# Reading a ferredoxin's surface, one antibody swap at a time

A cysteine sits in a loop of this target, followed by a glycine and an alanine, whose tiny side chains leave the backbone open to a partner. The target is a 2Fe-2S ferredoxin-type domain-containing protein from Acetobacteraceae, and the binder is an antibody Fv.

Target sequence: MARVENTMSDQAFDVVLARSGRTVHVSAGQSIANALLDAGIDVAVACEEGMCGACVVPLLAGEADHRDTVLGDDEQQRAIALCCSRARTPSLTLDM

Starting antibody: VH: QVQLQESGPGLVKPSQTLSLTCTVSAYSKKHKIKINWIRQHPGKGLEWIGYIHTGGNTNYNPSLKSRVTISRDTSKNQFSLKLSSVTAADTAVYYCARYRFVSRSLSWGQGTTLTVSS VL: DIQMTQSPSSLSASVGDRVTITCRASQNIVYYLAWYQQKPGKVPKPLIYSADNLQSGVPSRFSGSGSGTDFTLTISSLQPEDVATYFCHQAFNFLFTFGAGTKLELK

Modelled complex:
């Protein structure tokens, strides 16, 4: 049985790339990984489903909405899966 | 802090299957981990064999893929490596290593020597 | 797969010398490059992750640099305890590959 409980709709947010200083806008219907790729930024090989972890990068600032199945509790505060996770804050800062 | 310890038979005859175990201690804080197997031939560099993630997802070095199986015991904190049809060329120190997503680097176990000899 | 070419294969240096070791990737790996130190008879120890981030507990004389295909490990002032073999490791994809290693010895 498919039960859709949407207590939050996906919202747009910004990602700040600490190494380059660039800011990339992530649309509500768009993954972080695809937003970065569309902006010409190299992203590690990804399964796009949050199951392999290839797209995980360090999170330097902001609060993530974690939707992956690979990060442990001690990793979630310092990393994010770009292919599936989103933001709980208006922006995230990534070590990219 | 997660610690890794490899164990195995030490000596295996040619054509047999080697079987090594990686025991992961202090794992209770997390149940999600990516374990790699890597070997180092005598006096030489490092060769990645493959990995397994907690959910069972595996990937193998293409040069070894036909002979390798990496698995986990879901009821234990143990991961195993099986390598079939061994020859003297498979003699090496075998390491298990945890991939750390935050650092994108490996935390290594202690290694176990495996010798293939008649 | 991604080939990692490490140079030099060996070198000798004196205490206090600046030491430079390089790795070149066969394709763009962004900065997904780690460095490990392996002392004789010991297991590899992480030094640098993501090309230039110093692992906790590693002396500040170690540093990493580079992105794309060309990467460098530097020891600013060699100490006797730095005698080891150094390996680079690409973590851009999960078909992990390593450089062949650089054996560092004291003169």
């Amino acid at each position: 049985m498919a039960r859709v409980e949407n207590t939050m709709s996906d919202q747009a947010f910004d990602v700040v790339l600490a190494r380059s200083g660039r800011t990339v806008h992530v649309s509500a219907g768009q993954s972080i990984a695809n937003a970065l790729l569309d902006a010409g930024i190299d992203v590690a090989v990804a399964c796009e489903e949050g199951m392999c972890g290839a797209c995980v990068v360090p999170l330097l600032a902001g609060e993530a909405d974690h939707r992956d199945t690979v990060l442990g509790d001690d990793e979630q505060q310092r990393a994010i899966a770009l292919c599936c996770s989103r933001a709980r804050t208006p922006s995230l800062t990534l070590d990219m | 802090q997660v610690q890794l310890q490899e164990s195995g038979p030490g000596l295996v005859k040619p054509s047999q299957t080697l079987s090594l175990t990686c025991t992961v201690s202090a794992y209770s804080k997390k149940h999600k981990i990516k374990i790699n197997w890597i070997r180092q031939h005598p006096g030489k560099g490092l060769e990645w064999i493959g990995y397994i993630h907690t959910g069972g997802n595996t990937n193998y070095n293409p040069s070894l893929k036909s002979r390798v199986t990496i698995s986990r015991d879901t009821s234990k904190n143990q991961f195993s490596l099986k390598l079939s049809s061994v020859t003297a060329a498979d003699t090496a120190v075998y390491y298990c290593a945890r991939y750390r997503f935050v650092s994108r680097s490996l935390s290594w176990g202690q290694g176990t020597t495996l010798t293939v000899s008649s | 797969d991604i080939q990692m070419t490490q140079s030099p294969s060996s070198l000798s240096a004196s205490v206090g010398d600046r030491v430079t070791i390089t790795c070149r990737a066969s394709q763009n790996i962004v900065y997904y490059l780690a460095w490990y130190q392996q002392k004789p008879g010991k297991v590899p120890k992480p030094l640098i992750y993501s090309a230039d981030n110093l692992q906790s507990g590693v002396p500040s004389r170690f540093s990493g640099s580079g992105s794309g295909t060309d990467f460098t490990l530097t020891i600013s002032s060699l100490q006797p305890e730095d005698v080891a073999t150094y390996f680079c490791h690409q973590a851009f994809n999960f078909l992990f590959t390593f450089g062949a290693g650089t054996k560092l010895e004291l003169k």

Every structure and change in binding here is computed, and none is measured. Numbering runs sequentially along each chain, which makes that cysteine the target's C52. Each mutant is compared with the parent, the best design up to that point.

## 1. What does heavy-chain K to M at position 34 do?

Prediction: The mutant ranks better and becomes the parent.

In CDR-H1, K34 hydrogen-bonds to the backbone of target C52, while M34 makes no lasting target contact. The contacts don't explain the gain, though partly burying a charged lysine may cost more than its bond repays.

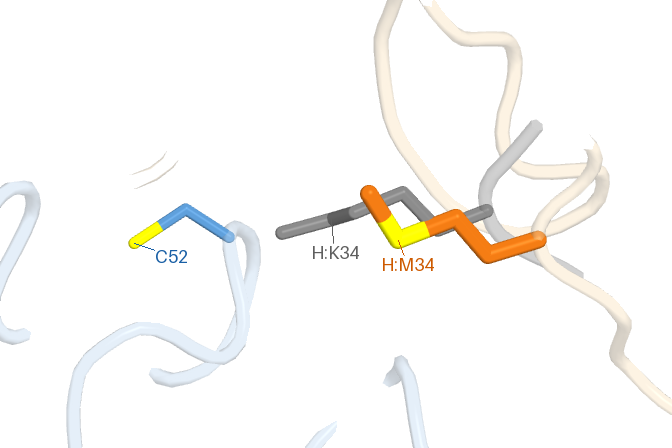
Heavy-chain K to M at position 34 beside target C52, with the old side chain in gray, the new one in orange and the target in blue. Dashes in these pictures mark polar contacts in a single prediction; the text goes by what most predictions agree on, which may be fewer bonds.

## 2. How does light-chain F to Y at position 94 fare?

Prediction: Affinity is lower, and the parent stays.

F94 in CDR-L3 rests against target G53 and A54. Tyrosine keeps that packing and adds a hydrogen bond to the G53 backbone. A hydroxyl must shed water to make such a bond, which may be a poor trade here.

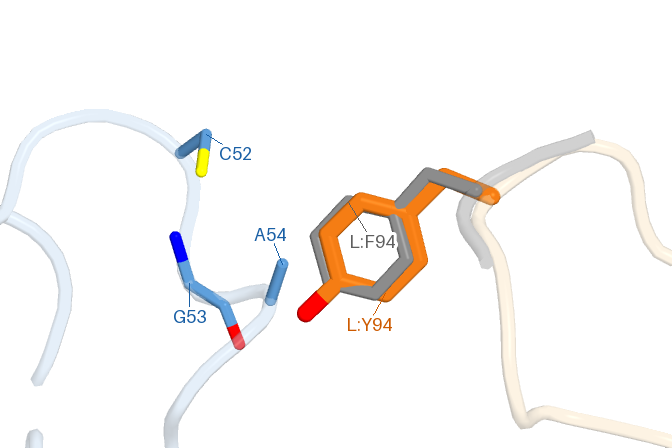
Light-chain F to Y at position 94, with target C52, G53 and A54.

## 3. What comes of light-chain S to T at position 50?

Prediction: The ranking is about level, so S50 remains.

This CDR-L2 residue bonds to target R19 through its backbone. Threonine preserves that link and adds a side-chain hydrogen bond to the same arginine, apparently to little benefit.

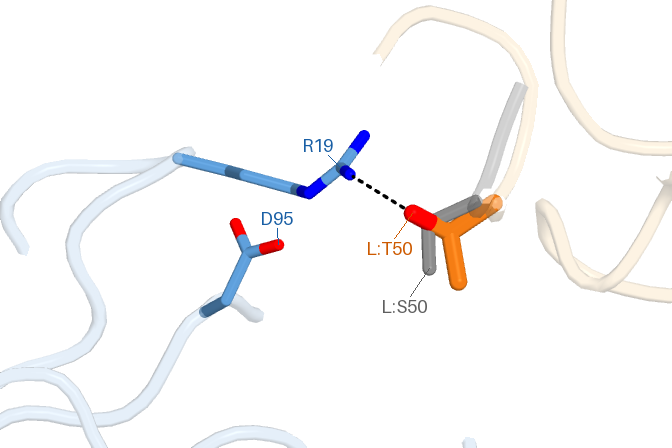
Light-chain S to T at position 50, with target R19 and D95.

## 4. What about heavy-chain R to T at position 98?

Prediction: Affinity is essentially unchanged, and the swap is not kept.

R98 in CDR-H3 forms a salt bridge with target D74 that threonine cannot replace. Heavy-chain F101 also lets go of target E75, while heavy-chain K32 gains target G72. The bridge seems dispensable, as charge pairs near solvent often are.

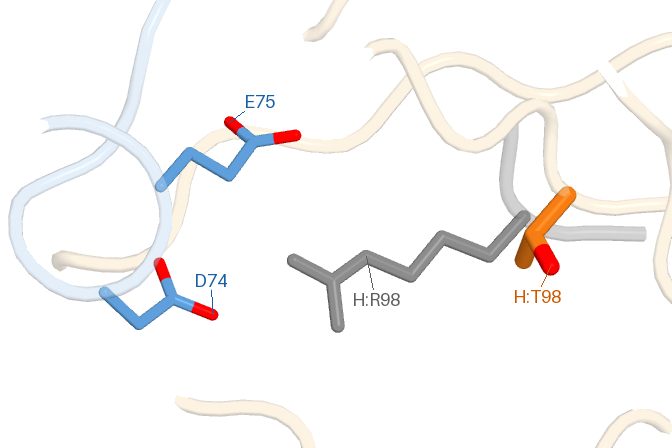
Heavy-chain R to T at position 98, with target D74 and E75.

## 5. How do heavy-chain R to M at position 104 and light-chain Y to E at position 31 combine?

Prediction: The mutant ranks far worse and is dropped.

In the parent, R104 in CDR-H3 hydrogen-bonds to the backbone of target A54 and V56. Y31 in CDR-L1 lies against target R19 and M96 and bonds to the D95 backbone. Methionine lacks arginine's donors, and glutamate trades a ring for a negative charge. The mutant cannot be placed reliably on the target, and either swap could be responsible.

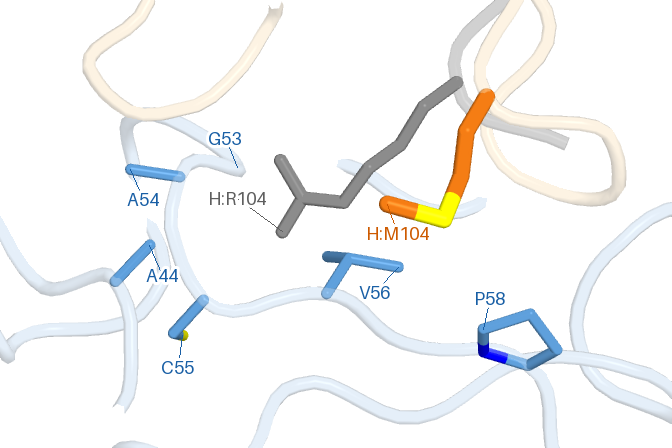
Heavy-chain R to M at position 104, with target A54, V56 and their neighbors.

## 6. What follows heavy-chain F to V at position 101 with light-chain D to G at position 52?

Prediction: Affinity is lower, so neither swap survives.

F101 in CDR-H3 spans target G53, V56, V70, L71 and E75, whereas valine reaches only V56 and L71. In CDR-L2, glycine removes the salt bridge from D52 to target R19. Heavy-chain H53, R98 and V102 lose contacts too. Both swaps give something up, so the cost cannot be assigned to one.

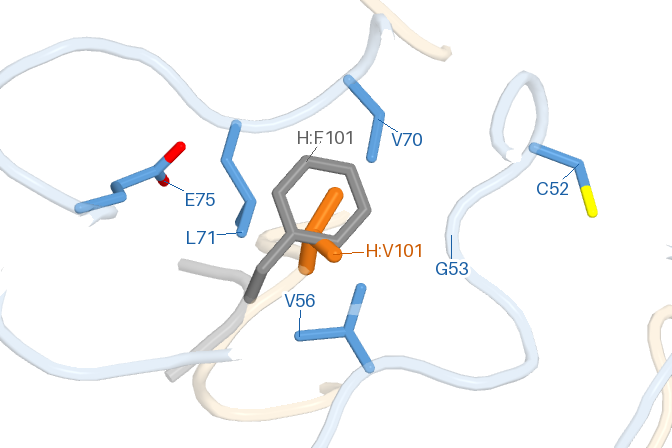
Heavy-chain F to V at position 101, with target G53, V56, V70, L71 and E75.

## 7. What happens with heavy-chain K to W at position 32?

Prediction: This ranks far worse, and the parent holds.

K32 in CDR-H1 lies along target T69, V70 and L71. With tryptophan, no dependable model of the complex emerges. A rigid double ring may simply not fit where a slender, flexible lysine does.

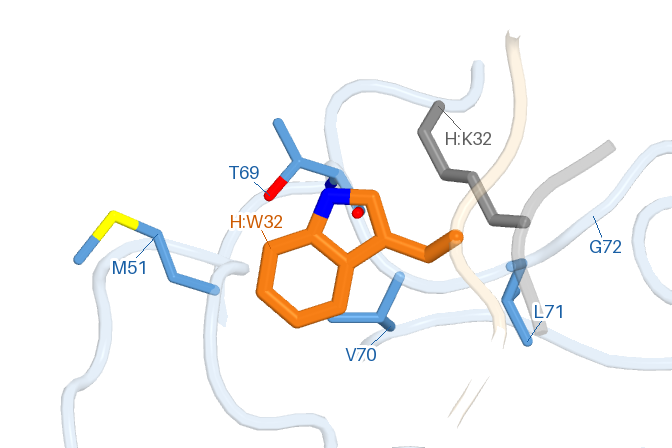
Heavy-chain K to W at position 32, with target T69, V70 and L71.

## 8. Where does light-chain V to Q at position 30 lead?

Prediction: Affinity hardly moves, and V30 stays.

This CDR-L1 valine only grazes target D42. Glutamine reaches its backbone with a hydrogen bond, but light-chain N53 loses one to target D95. The two changes may offset each other.

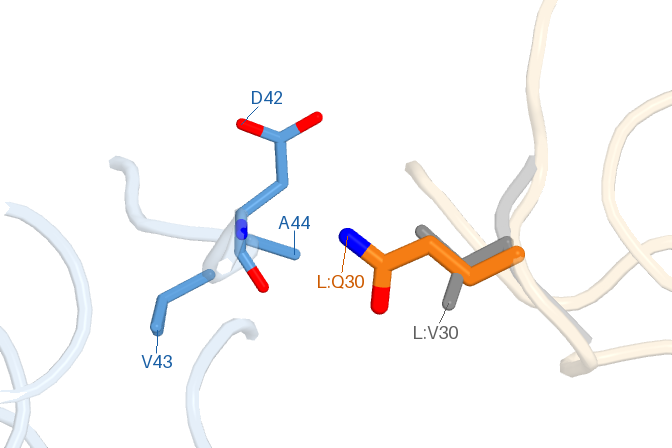
Light-chain V to Q at position 30, with target D42, V43 and A44.

## 9. And light-chain N to S at position 28?

Prediction: The mutant ranks about the same and is set aside.

N28, also in CDR-L1, hydrogen-bonds to target D42, which the shorter serine just brushes. Elsewhere, bonds to target E75 and D95 disappear as packing on G72 and C52 appears. The asparagine's bond does not look essential.

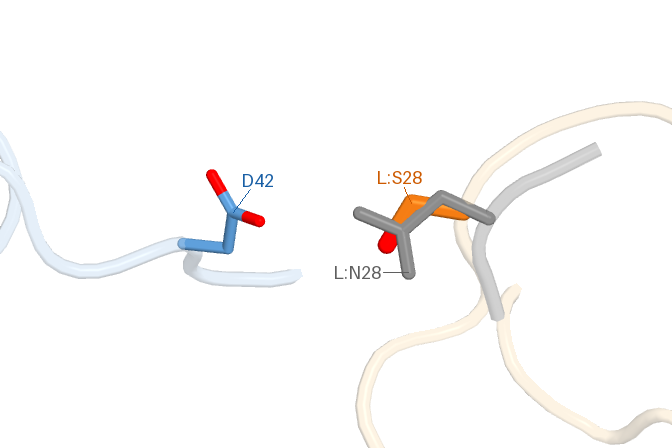
Light-chain N to S at position 28, with target D42.

## 10. What does heavy-chain S to E at position 103 do?

Prediction: Affinity is higher, and E103 joins M34 in the parent.

S103 in CDR-H3 has no stable partner on the target. Glutamate brings the length and charge to form a salt bridge with target R78. That pairing probably drives the gain, which comes despite lost bonds to target D74, E75 and D95.

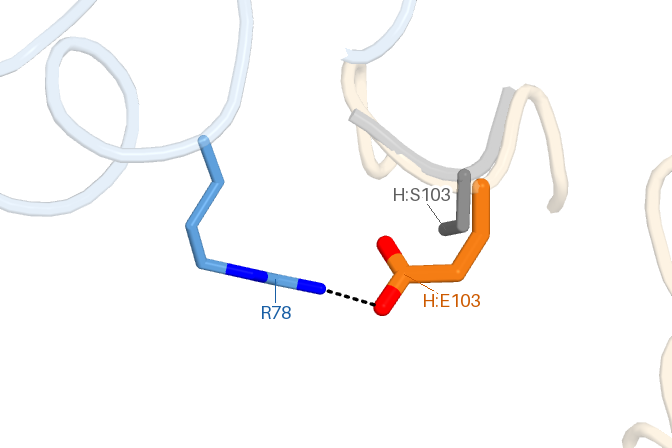
Heavy-chain S to E at position 103, with target R78.

## 11. How does light-chain F to Y at position 94 fare in this parent?

Prediction: It ranks worse and is discarded.

F94 now covers target C52, G53 and A54. Tyrosine bonds to the G53 and A54 backbone but stays packed only against A54. Heavy-chain H53 also loses its bond to target V70, and heavy-chain F101 leaves L71. The hydroxyl may be nudging the interface out of its close fit.

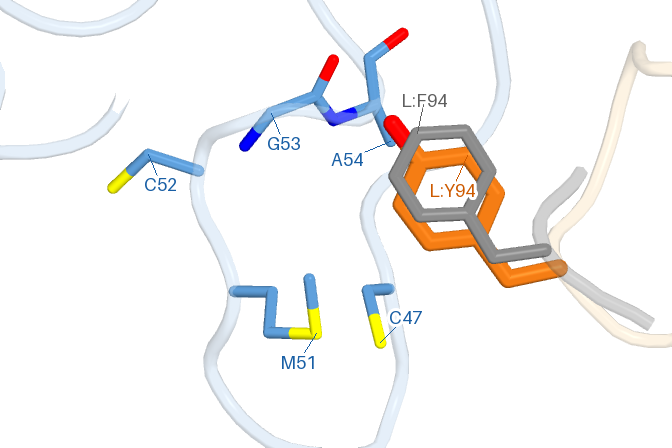
Light-chain F to Y at position 94, with target C52, G53 and A54.

## 12. What about heavy-chain N to R at position 57 with heavy-chain F to L at position 101?

Prediction: The pair has lower affinity, leaving the parent in place.

N57 in CDR-H2 hydrogen-bonds to the backbone of target M51, while arginine leans on target C52 instead. L101 keeps target G53 and V70 but gives up V56, L71 and E75. Heavy-chain H53 loses its V70 bond as well. Either swap could account for the decline.

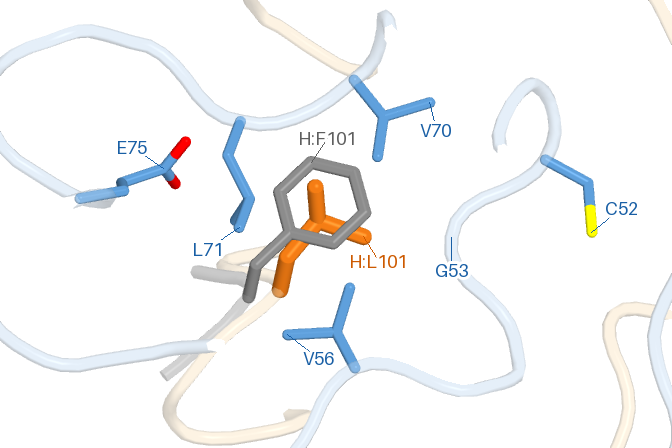
Heavy-chain F to L at position 101, with target G53, V56, V70, L71 and E75.

## 13. What comes of heavy-chain V to P at position 102?

Prediction: The mutant ranks worse, so valine remains.

V102 in CDR-H3 sits against target P58 and R78. Proline keeps both and adds A79, and CDR-H2 gains backbone bonds. However, heavy-chain R100 moves close to target R78, positive beside positive. That repulsion, or proline's constraint on the loop, may outweigh the additions.

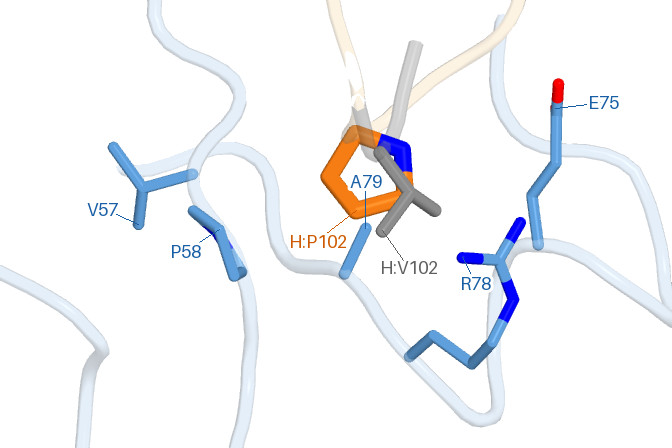
Heavy-chain V to P at position 102, with target P58, R78 and A79.

## 14. How do heavy-chain Y to F at position 99 and heavy-chain F to I at position 101 combine?

Prediction: Affinity is higher, and both swaps enter the parent.

Neither ring at position 99 in CDR-H3 holds a target contact. I101 touches only target G53 and V56, a smaller footprint than phenylalanine's. Meanwhile, heavy-chain G55 and N57 gain backbone bonds to target T69 and M51, and heavy-chain V102 reaches E75. The loops may settle more comfortably, but neither swap can be credited alone.

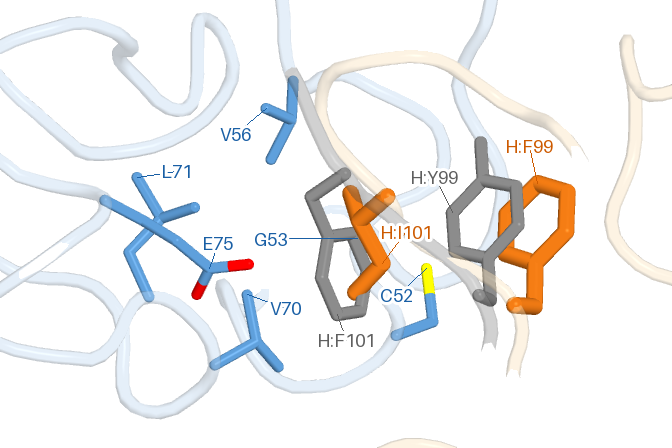
Heavy-chain F to I at position 101 and Y to F at position 99, with target G53, V56, V70, L71 and E75.

## 15. With those swaps in place, what does light-chain F to Y at position 94 do?

Prediction: Affinity is again lower, and F94 is retained.

Tyrosine keeps the packing on target C52, G53 and A54 and bonds to the G53 backbone, but heavy-chain I101 loses touch with G53. The same result in three parents suggests that this spot prefers a ring without the hydroxyl.

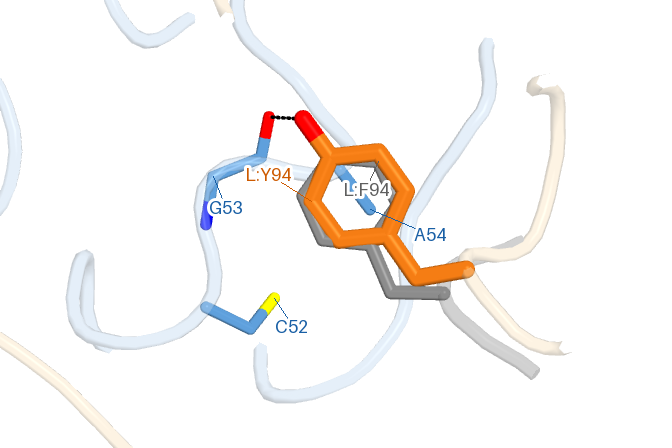
Light-chain F to Y at position 94, with target C52, G53 and A54.

## 16. What happens with heavy-chain R to T at position 100?

Prediction: The ranking barely shifts, and the parent is unchanged.

R100 in CDR-H3 sits near the like charge of target R78. Threonine removes that pairing and makes no lasting contact of its own. The repulsion seems mild, perhaps softened by heavy-chain E103.

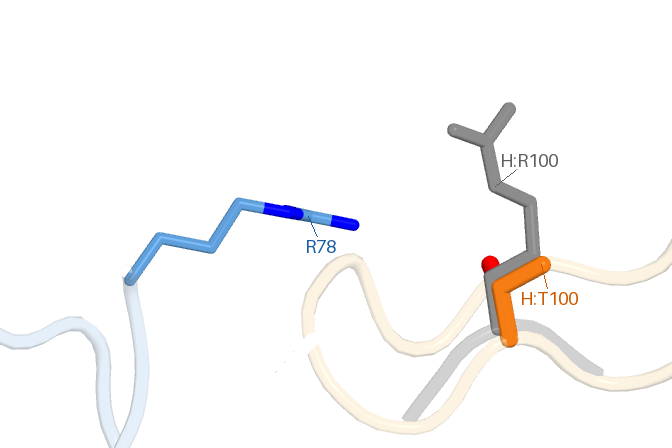
Heavy-chain R to T at position 100, with target R78.

## 17. Where does light-chain V to Y at position 30 lead?

Prediction: This mutant ranks worse and goes no further.

Where valine skims target D42, tyrosine presses against it and bonds to its backbone, while light-chain N28 loses its own D42 bond. Glutamine made a similar backbone bond without penalty, so the ring's bulk is the likelier problem.

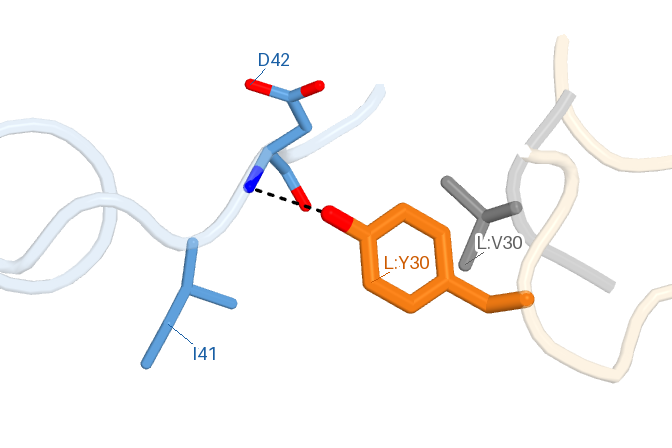
Light-chain V to Y at position 30, with target I41 and D42.

## 18. What about heavy-chain I to S at position 101?

Prediction: Affinity is far lower, and I101 stays.

Serine abandons the packing on target G53 and V56 for a hydrogen bond to E75. Next door, heavy-chain V102 slips off target E75 and A79. A small polar side chain seems a poor substitute for nonpolar cover here.

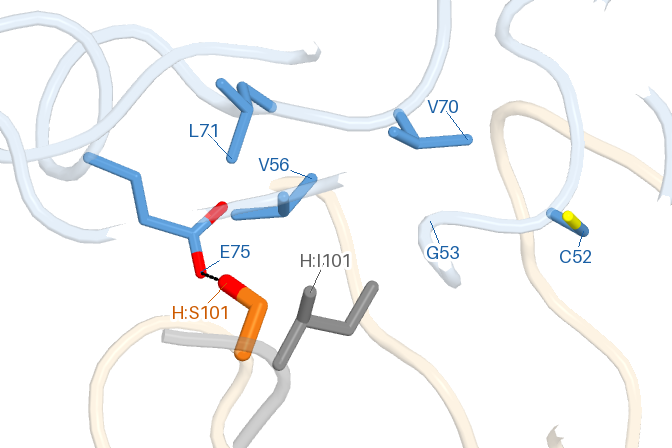
Heavy-chain I to S at position 101, with target G53, V56 and E75.

## What this target wants from a binder

The best design is mutant 14, which ranks far better than the start and has a confidently predicted interface. Its swaps are all heavy-chain: K to M at position 34, Y to F at 99, F to I at 101 and S to E at 103.

Final antibody: VH: QVQLQESGPGLVKPSQTLSLTCTVSAYSKKHKIMINWIRQHPGKGLEWIGYIHTGGNTNYNPSLKSRVTISRDTSKNQFSLKLSSVTAADTAVYYCARFRIVERSLSWGQGTTLTVSS VL: DIQMTQSPSSLSASVGDRVTITCRASQNIVYYLAWYQQKPGKVPKPLIYSADNLQSGVPSRFSGSGSGTDFTLTISSLQPEDVATYFCHQAFNFLFTFGAGTKLELK

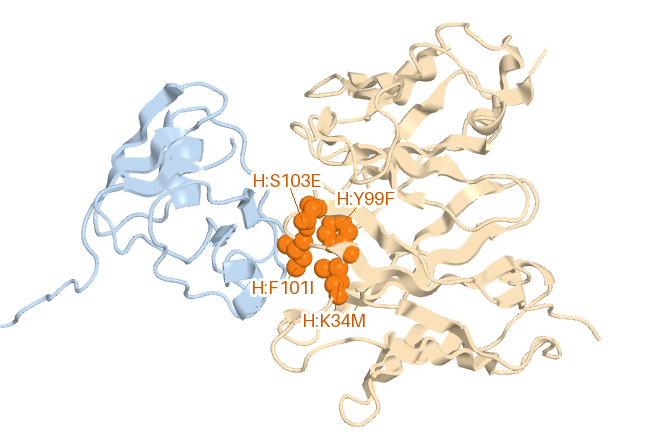
The final complex, with the target in pale blue, the binder in pale orange and the side chains that differ from the start as orange spheres.

The predictions favor nonpolar cover for the target's cysteine loop and adjoining strand: light-chain F94 on C52, G53 and A54, and heavy-chain I101 on G53 and V56. They also favor an acid at heavy-chain 103 facing target R78, valine at heavy-chain 102, methionine over lysine at heavy-chain 34, and slender heavy-chain K32 along the T69 loop. Heavy-chain R104, with its bonds to the target backbone, and aromatic light-chain Y31 look worth keeping, though they are only tested together.

The swaps to avoid, by these predictions, are tyrosine at light-chain 30 or 94, and tryptophan at heavy-chain 32, serine at 101 or proline at 102. Extra hydrogen bonds alone do not raise predicted affinity at this site, where nonpolar fit and a well-placed charge appear to matter more.